Nanobody design against a DUF1799 domain-containing protein from Pseudomonas

The target is a DUF1799 domain-containing protein from Pseudomonas, and the sequence used may represent a single domain of it: MTLDDIEVEEVEVWPDAWLGFCLFESLGTQWRLGPGGPSGLDYTAIPVAADMLGIKRRKLADLFPDLRIMEHEALAVMAEAAE

Its site is largely helical and rich in aromatic and aliphatic side chains, with a few acidic ones among them. The binder is a nanobody of 124 residues, which starts as: QVQLVESGGGLVQTGDSLRLSCAASGRTSSIRPMGWFRQAPGKERELVAAITRDGIITYYADFAKGRFTISRDNAKNMLYLRMSSLKPEDTAVYYCAALVLERDGGKPKYSNYWGQGTQVTVSS

The two are predicted to dock like this:
């Protein structure tokens, strides 16, 4: 059976860094708030955002470390702007 | 529904600066993050820099940090990339990119758009 040989897996057209940034940006309206302002992204929206972006579960796992870095950098930027 | 047109490329010498521009038209209110990519002959397209819709958060590839600056002007629907300290390794076609929120069969969906590209050539 060779149909598995032609089963279309979504071919990644875009670099991981872009997909991670897009995922990060799509979550940017959902910040958890702590005593000093935003404390981190609300991760419960990740599955919906990934689906809207066409990001498969395996790829999402690959992107998560990049998302955490972008979250950290964004928190730092927002903390500086609040001062 | 969104068109992206790059400009500002050209032939420059090592050490020169160059500013790329990207004009967005169409349903520009649906544009979310934007970014710059580049592709050298025989290489895969790579992300250079990206910027959020509100312009507050940026990303730079390692080779771009300290040399390139991304910015956007939403009132004019423009994206910019200022490149300084250019090297022959920066020679590539540079593409403007945007993530656009659209509907696919009534469902909201994100789609990626590219411009046509602008050639940057850095001579040694």
């Amino acid at each position: 059976m060779t149909l598995d040989d032609i089963e279309v897996e979504e071919v990644e057209v875009w670099p991981d860094a872009w997909l991670g940034f897009c995922l990060f940006e799509s979550l940017g309206t959902q910040w958890r708030l702590g005593p000093g302002g935003p404390s981190g992204l609300d991760y419960t929206a990740i599955p919906v955002a990934a689906d809207m972006l066409g990001i498969k579960r395996r790829k999402l796992a690959d992107l998560f470390p990049d998302l955490r870095i972008m979250e950290h950098e964004a928190l730092a930027v927002m903390a500086e702007a609040a001062e | 529904q969104v068109q992206l047109v790059e400009s500002g490329g050209g032939l420059v010498q090592t050490g020169d600066s160059l500013r790329l521009s990207c004009a967005a038209s169409g349903r520009t209110s649906s544009i979310r993050p934007m970014g710059w990519f580049r592709q050298a002959p025989g290489k895969e397209r790579e992300l250079v820099a990206a910027i959020t819709r509100d312009g507050i958060i940026t990303y730079y590839a390692d080779f771009a940090k300290g040399r390139f600056t991304i910015s956007r002007d939403n009132a004019k629907n423009m994206l910019y990339l200022r490149m300084s300290s250019l090297k022959p390794e920066d020679t590539a076609v540079y593409y403007c990119a945007a993530l656009v929120l659209e509907r696919d069969g009534g469902k909201p969906k994100y789609s990626n758009y590219w411009g046509q590209g602008t050639q940057v050539t850095v001579s040694s």

Numbering runs sequentially along each chain and follows no antibody scheme. The site comprises target Trp14 and Pro15 in a loop, a helical stretch from Ala17 to Ser26, and further helical patches around Met52 and from Met70 to Met78. All structures here are computed, so every effect on binding is a prediction rather than a measurement. Each round introduces mutations into the template, the best design so far, and is judged against it.

The first round changes threonine 52 to serine and asparagine 112 to histidine. Checked in silico, the pair looks like an even trade, and the template stays. In CDR2, Ser52 keeps its contact with target Glu25 but loses Phe21, which binder Ile57 now reaches. In CDR3, His112 preserves the contact with target Trp14 and the hydrogen bond to Trp18, and also rests against the latter.

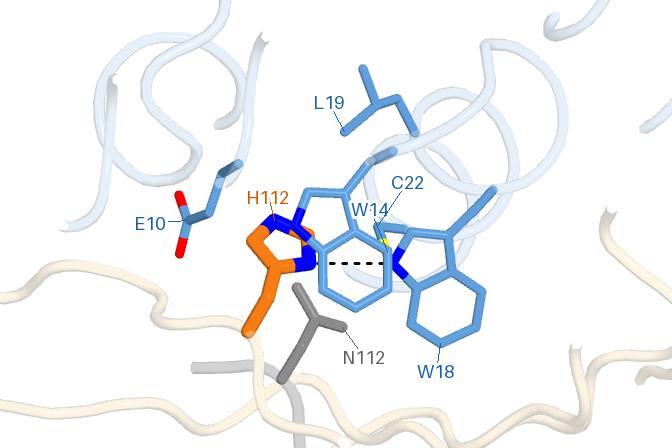
Asparagine 112 to histidine beside target Trp14 and Trp18, with the old side chain gray, the new one orange and target residues blue. Only one of the repeated predictions is pictured each time, with dashes for its possible hydrogen bonds; the text goes by what most predictions agree on, which may be fewer bonds.

For the variant with arginine 32 to phenylalanine and asparagine 112 to aspartate, the predicted strength of binding shrinks. In CDR1, Phe32 cannot replace the salt bridge to target Glu25 and only grazes that residue. Asp112 hydrogen-bonds to target Trp14 instead of Trp18. Binder Leu99 also loses target Leu53, and a new hydrogen bond from binder Arg45 to the backbone of target Val13 evidently fails to compensate.

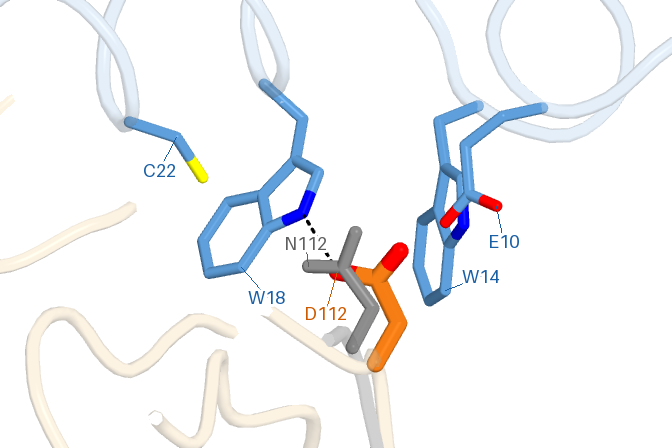
Asparagine 112 to aspartate, with target Glu10, Trp14 and Trp18.

The next mutant carries arginine 32 to asparagine and tyrosine 110 to tryptophan, and its computed binding is diminished. No reliable complex emerges, so only the old contacts offer clues. A short, neutral asparagine cannot form the salt bridge to target Glu25, and tryptophan may be too broad for the place that Tyr110 of CDR3 occupies against target Ser26, Met52 and Leu53.

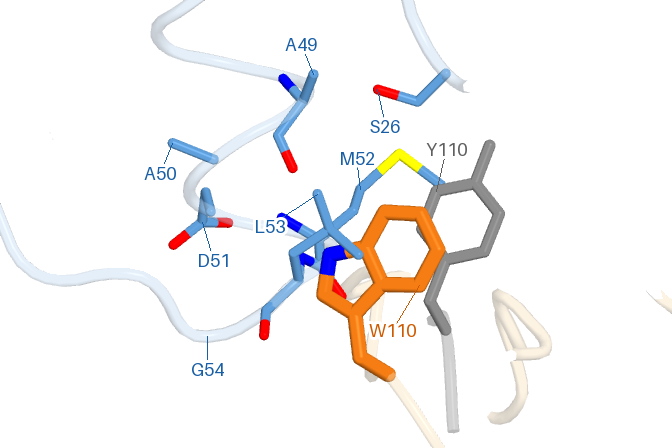
Tyrosine 110 to tryptophan, laid onto the template's pose near target Ser26, Met52 and Leu53.

Should alanine 50 to isoleucine and alanine 97 to glycine be adopted, the target is expected to be held more weakly. Again the binder's placement is uncertain. Ala50 of CDR2 lies against target Trp18 and Phe21, where a branched side chain may not fit, while glycine removes the methyl group with which Ala97 of CDR3 meets target Trp14.

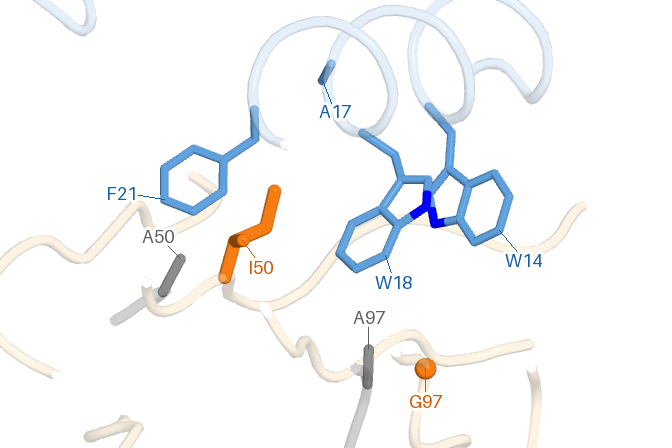
Alanine 50 to isoleucine and alanine 97 to glycine, with target Trp14, Trp18 and Phe21.

Isoleucine 57 to phenylalanine, paired with asparagine 112 to histidine, has a favorable predicted effect, and both enter the template. In CDR2, Phe57 retains the contacts with target Phe24, Ala74 and Val77 and extends to Met78, as suits a large ring on a hydrophobic patch. His112 again lies against both target tryptophans. Since it brought no net gain in the first round, Phe57 is the likelier cause, although it is not tested alone.

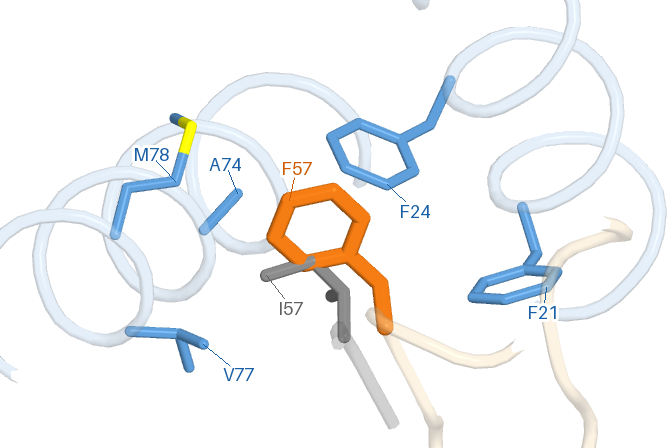
Isoleucine 57 to phenylalanine, with target Phe24, Ala74, Val77 and Met78.

The sixth round changes alanine 97 to isoleucine and lysine 109 to tryptophan. In silico this looks like an upgrade, and both are carried forward. Ile97 reaches target Trp18 as well as Trp14, plausibly filling space that alanine left open. Lys109 of CDR3 only brushed target Glu7 and Met52, and Trp109 only brushes Met52, so the contacts point to position 97 without proving its role.

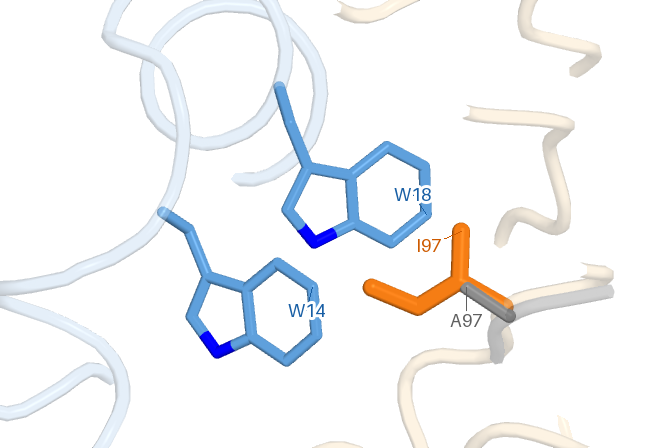
Alanine 97 to isoleucine, with target Trp14 and Trp18.

With isoleucine 51 to valine, arginine 53 to glutamine and leucine 99 to asparagine, the modeled strength of binding grows, and all three join the template. In CDR2, Val51 remains marginal to target Phe21, and Gln53 keeps the backbone hydrogen bond to target Glu25. The visible change is in CDR3, where Asn99 retains target Cys22 but exchanges Leu53 for Trp18. An amide can lie against an aromatic ring, but these contacts do not clearly explain the gain.

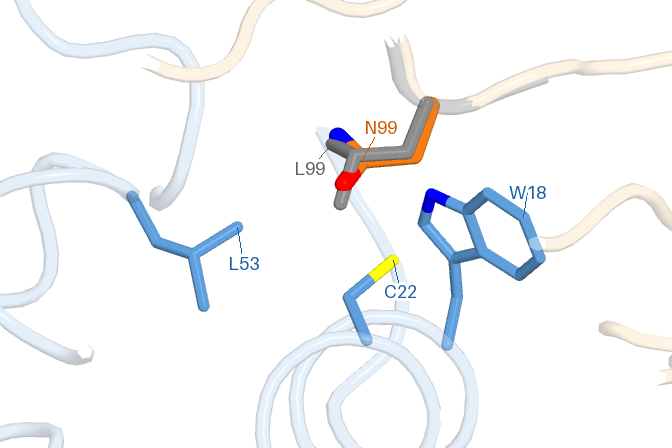
Leucine 99 to asparagine, with target Trp18, Cys22 and Leu53.

In the mutant with glycine 35 to asparagine and alanine 50 to leucine, predicted binding is sharply diminished, and no dependable binding mode is found. Gly35 of CDR1 sits at the edge of target Trp18, and Ala50 meets both that ring and Phe21. Enlarging both probably crowds out the target's aromatic side chains, in keeping with the earlier result for isoleucine at position 50.

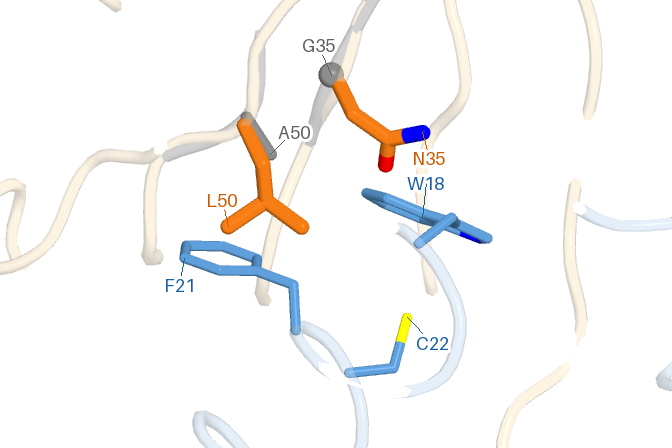
Alanine 50 to leucine and glycine 35 to asparagine, laid onto the template's pose near target Trp18 and Phe21.

Should threonine 52 to serine and valine 100 to alanine be adopted, the target is predicted to be held about as tightly, so the template is unchanged. Ser52 again gives up target Phe21 and keeps Glu25, while framework Leu47 of the binder picks up target Pro15. Position 100 in CDR3 makes no lasting contact with either side chain. The threonine's methyl group thus seems dispensable.

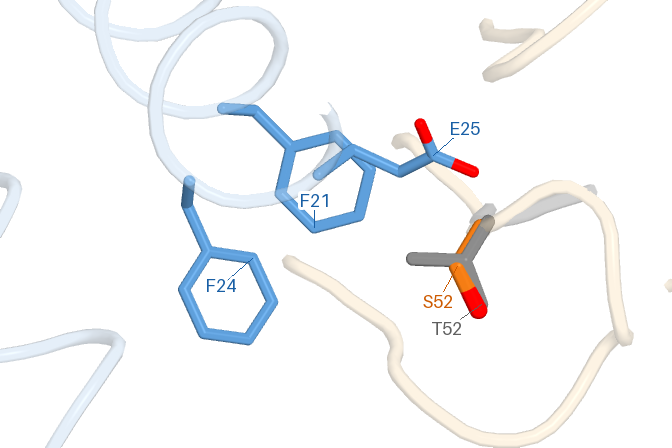
Threonine 52 to serine, with target Phe21, Phe24 and Glu25.

Proline 33 to arginine, together with asparagine 99 to leucine, is computed to be strongly unfavorable and yields no trustworthy complex. In the template, Pro33 of CDR1 nestles among target Trp18, Phe21, Cys22 and Glu25, a setting ill suited to a long, charged side chain. Leucine at 99 was compatible with a defined complex in earlier designs, so suspicion falls mainly on the arginine.

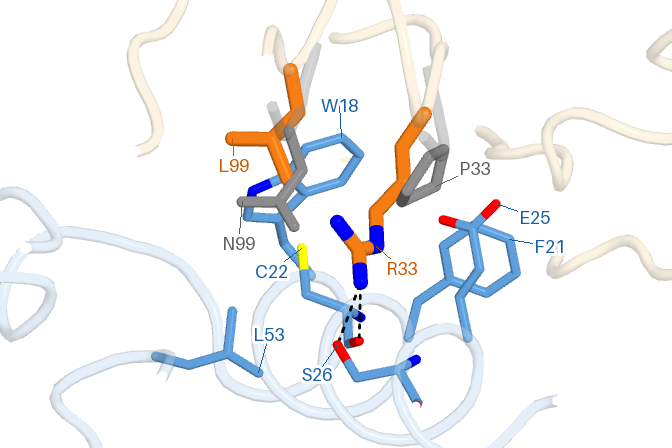
Proline 33 to arginine and asparagine 99 to leucine, with target Trp18, Phe21, Cys22 and Glu25.

The eleventh round combines threonine 52 to serine with tyrosine 59 to aspartate. Checked computationally, it looks like a draw, and neither is retained. Ser52 now only skims target Phe21 and Glu25. Asp59 in CDR2 keeps target Phe21, loses Ala17 and Met70, and brings its negative charge close to target Glu73. These changes would suggest a penalty, so the contacts leave the result unexplained.

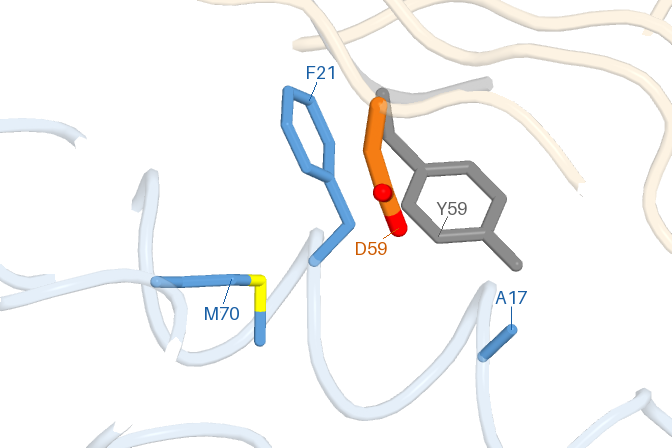
Tyrosine 59 to aspartate, with target Ala17, Phe21 and Met70.

For glutamine 53 to arginine with histidine 112 to aspartate, the expected strength of binding falls. Position 53 keeps its hydrogen bond to target Glu25, as it can when the backbone supplies it. Asp112 still meets target Trp14 and hydrogen-bonds to Trp18, but no longer lies against that ring. Both variants containing Asp112 fare worse, which suggests that a carboxylate suits these tryptophans poorly, although each carries another mutation.

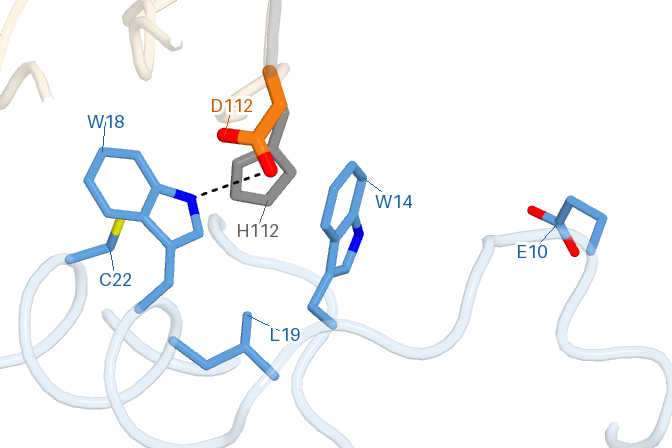
Histidine 112 to aspartate, with target Glu10, Trp14 and Trp18.

The mutant bearing threonine 52 to histidine and tyrosine 110 to isoleucine shows greatly reduced binding in the model. His52 adds a hydrogen bond to the backbone of target Phe21 and a contact with Phe24, but binder Phe57 shifts from target Val77 and Met78 toward Phe21 and Met70. Ile110 keeps the template's backbone hydrogen bond to target Met52 and its contact with Leu53, yet no longer packs against Ser26 or Met52. The new contacts apparently cannot offset disturbances at both patches.

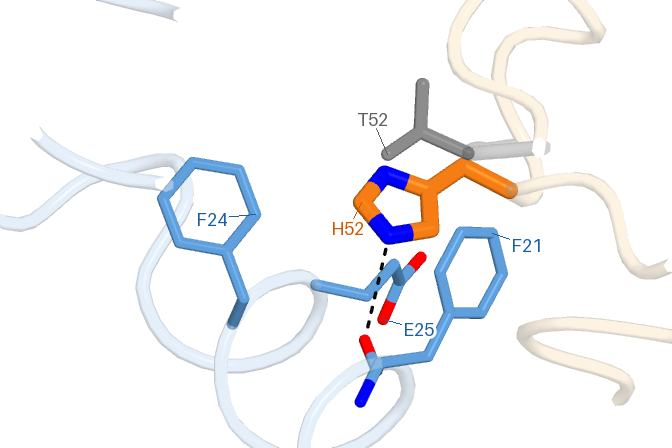
Threonine 52 to histidine, with target Phe21, Phe24 and Glu25.

Should arginine 32 to tryptophan, phenylalanine 57 to leucine and leucine 101 to phenylalanine be adopted, the predicted hold on the target becomes far weaker. Trp32 touches target Glu25 without a salt bridge. Leu57 keeps target Phe24 but trades Ala74, Val77 and Met78 for Phe21, Met70 and Glu73, while Phe101 in CDR3 stays peripheral to target Met52. Despite some new CDR2 contacts, binder Asp54 approaches the like-charged target Glu25, and binder Asn99 loses target Trp18. Poorer electrostatics and displaced packing may both contribute.

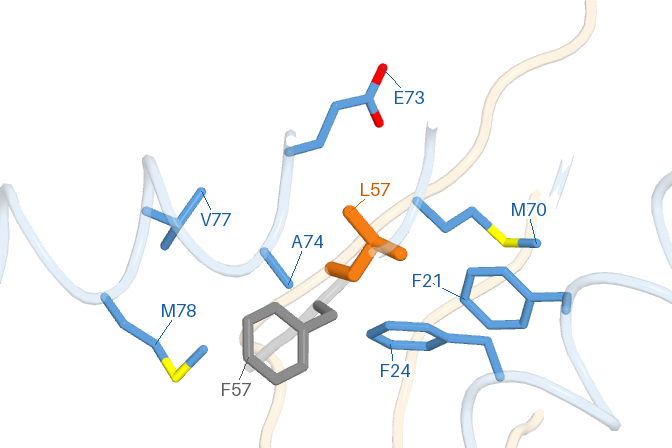
Phenylalanine 57 to leucine, with target Phe21, Phe24, Met70, Ala74, Val77 and Met78.

Glycine 35 to leucine, combined with tyrosine 59 to phenylalanine, is predicted to be highly unfavorable. Leu35 presses on target Trp18, and binder Ala50 loses that ring. Phe59 keeps target Phe21 and Met70 but loses Ala17. Because position 59 tolerated a more drastic substitution earlier, crowding at position 35 is the more plausible explanation.

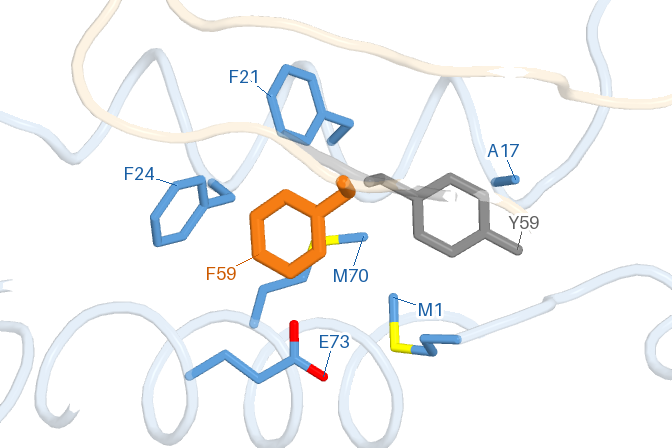
Tyrosine 59 to phenylalanine, with target Ala17, Phe21 and Met70.

The sixteenth round changes phenylalanine 57 to arginine, leucine 101 to isoleucine and tyrosine 110 to histidine. In silico, this looks like a downgrade. Arg57 keeps target Phe24 and Ala74 but loses Val77 and Met78, and its charge is probably a poor match for that nonpolar patch. His110 retains target Met52 and Leu53 but loses Ser26, Ile101 remains marginal, and binder Asn99 again loses target Trp18.

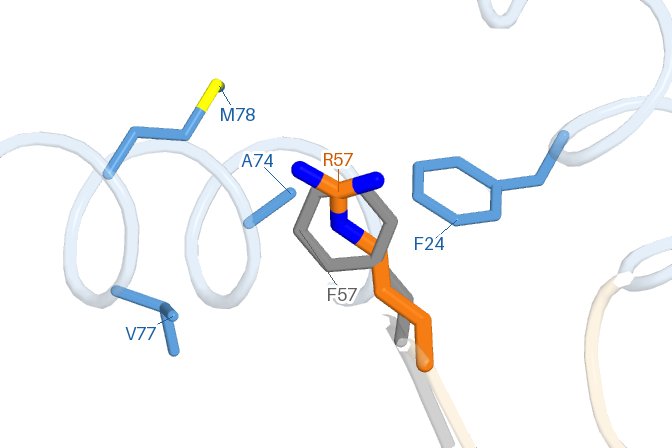
Phenylalanine 57 to arginine, with target Phe24, Ala74, Val77 and Met78.

The best design overall is the template from the seventh round, carrying Val51, Gln53, Phe57, Ile97, Asn99, Trp109 and His112. It is predicted to bind far better than the starting design, although its modeled interface is only moderately certain. Its sequence is: QVQLVESGGGLVQTGDSLRLSCAASGRTSSIRPMGWFRQAPGKERELVAAVTQDGIFTYYADFAKGRFTISRDNAKNMLYLRMSSLKPEDTAVYYCIANVLERDGGKPWYSHYWGQGTQVTVSS

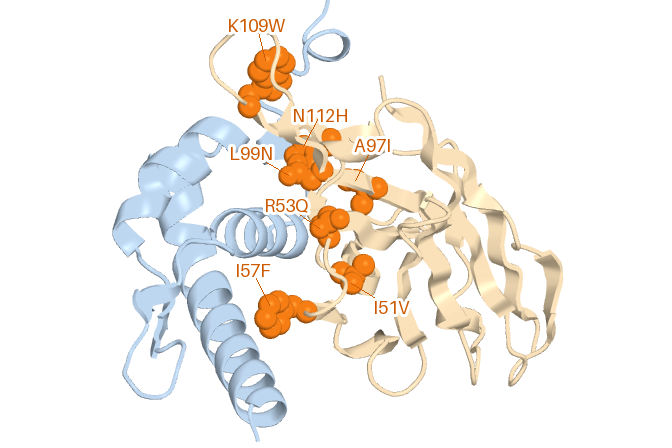
The final complex, with the target pale blue, the binder pale orange and side chains that differ from the start as orange spheres.

The predictions favor a binder that encloses target Trp14, Trp18 and Phe21 closely without crowding them. Binder Ile97 and His112 provide an aliphatic side chain and a hydrogen-bonding ring against the tryptophans, supported by Asn99 and framework Phe37, Leu47 and Trp114, while Pro33, Gly35 and Ala50 are best left compact. Position 57 favors phenylalanine across the hydrophobic patch of target Phe24, Ala74, Val77 and Met78, and position 110 favors tyrosine against target Ser26, Met52 and Leu53. Binder Arg32 supplies a positive charge for target Glu25, as binder Lys107 does for target Asp51 in the final model. Position 52 accepts threonine or serine, and position 100 appears permissive.

With the caveat that mutations are always tested in combination, the predictions argue against added bulk at binder positions 33, 35, 50 and 52, aspartate at 112, leucine or arginine at 57, replacement of Tyr110, and loss of the salt bridge from Arg32.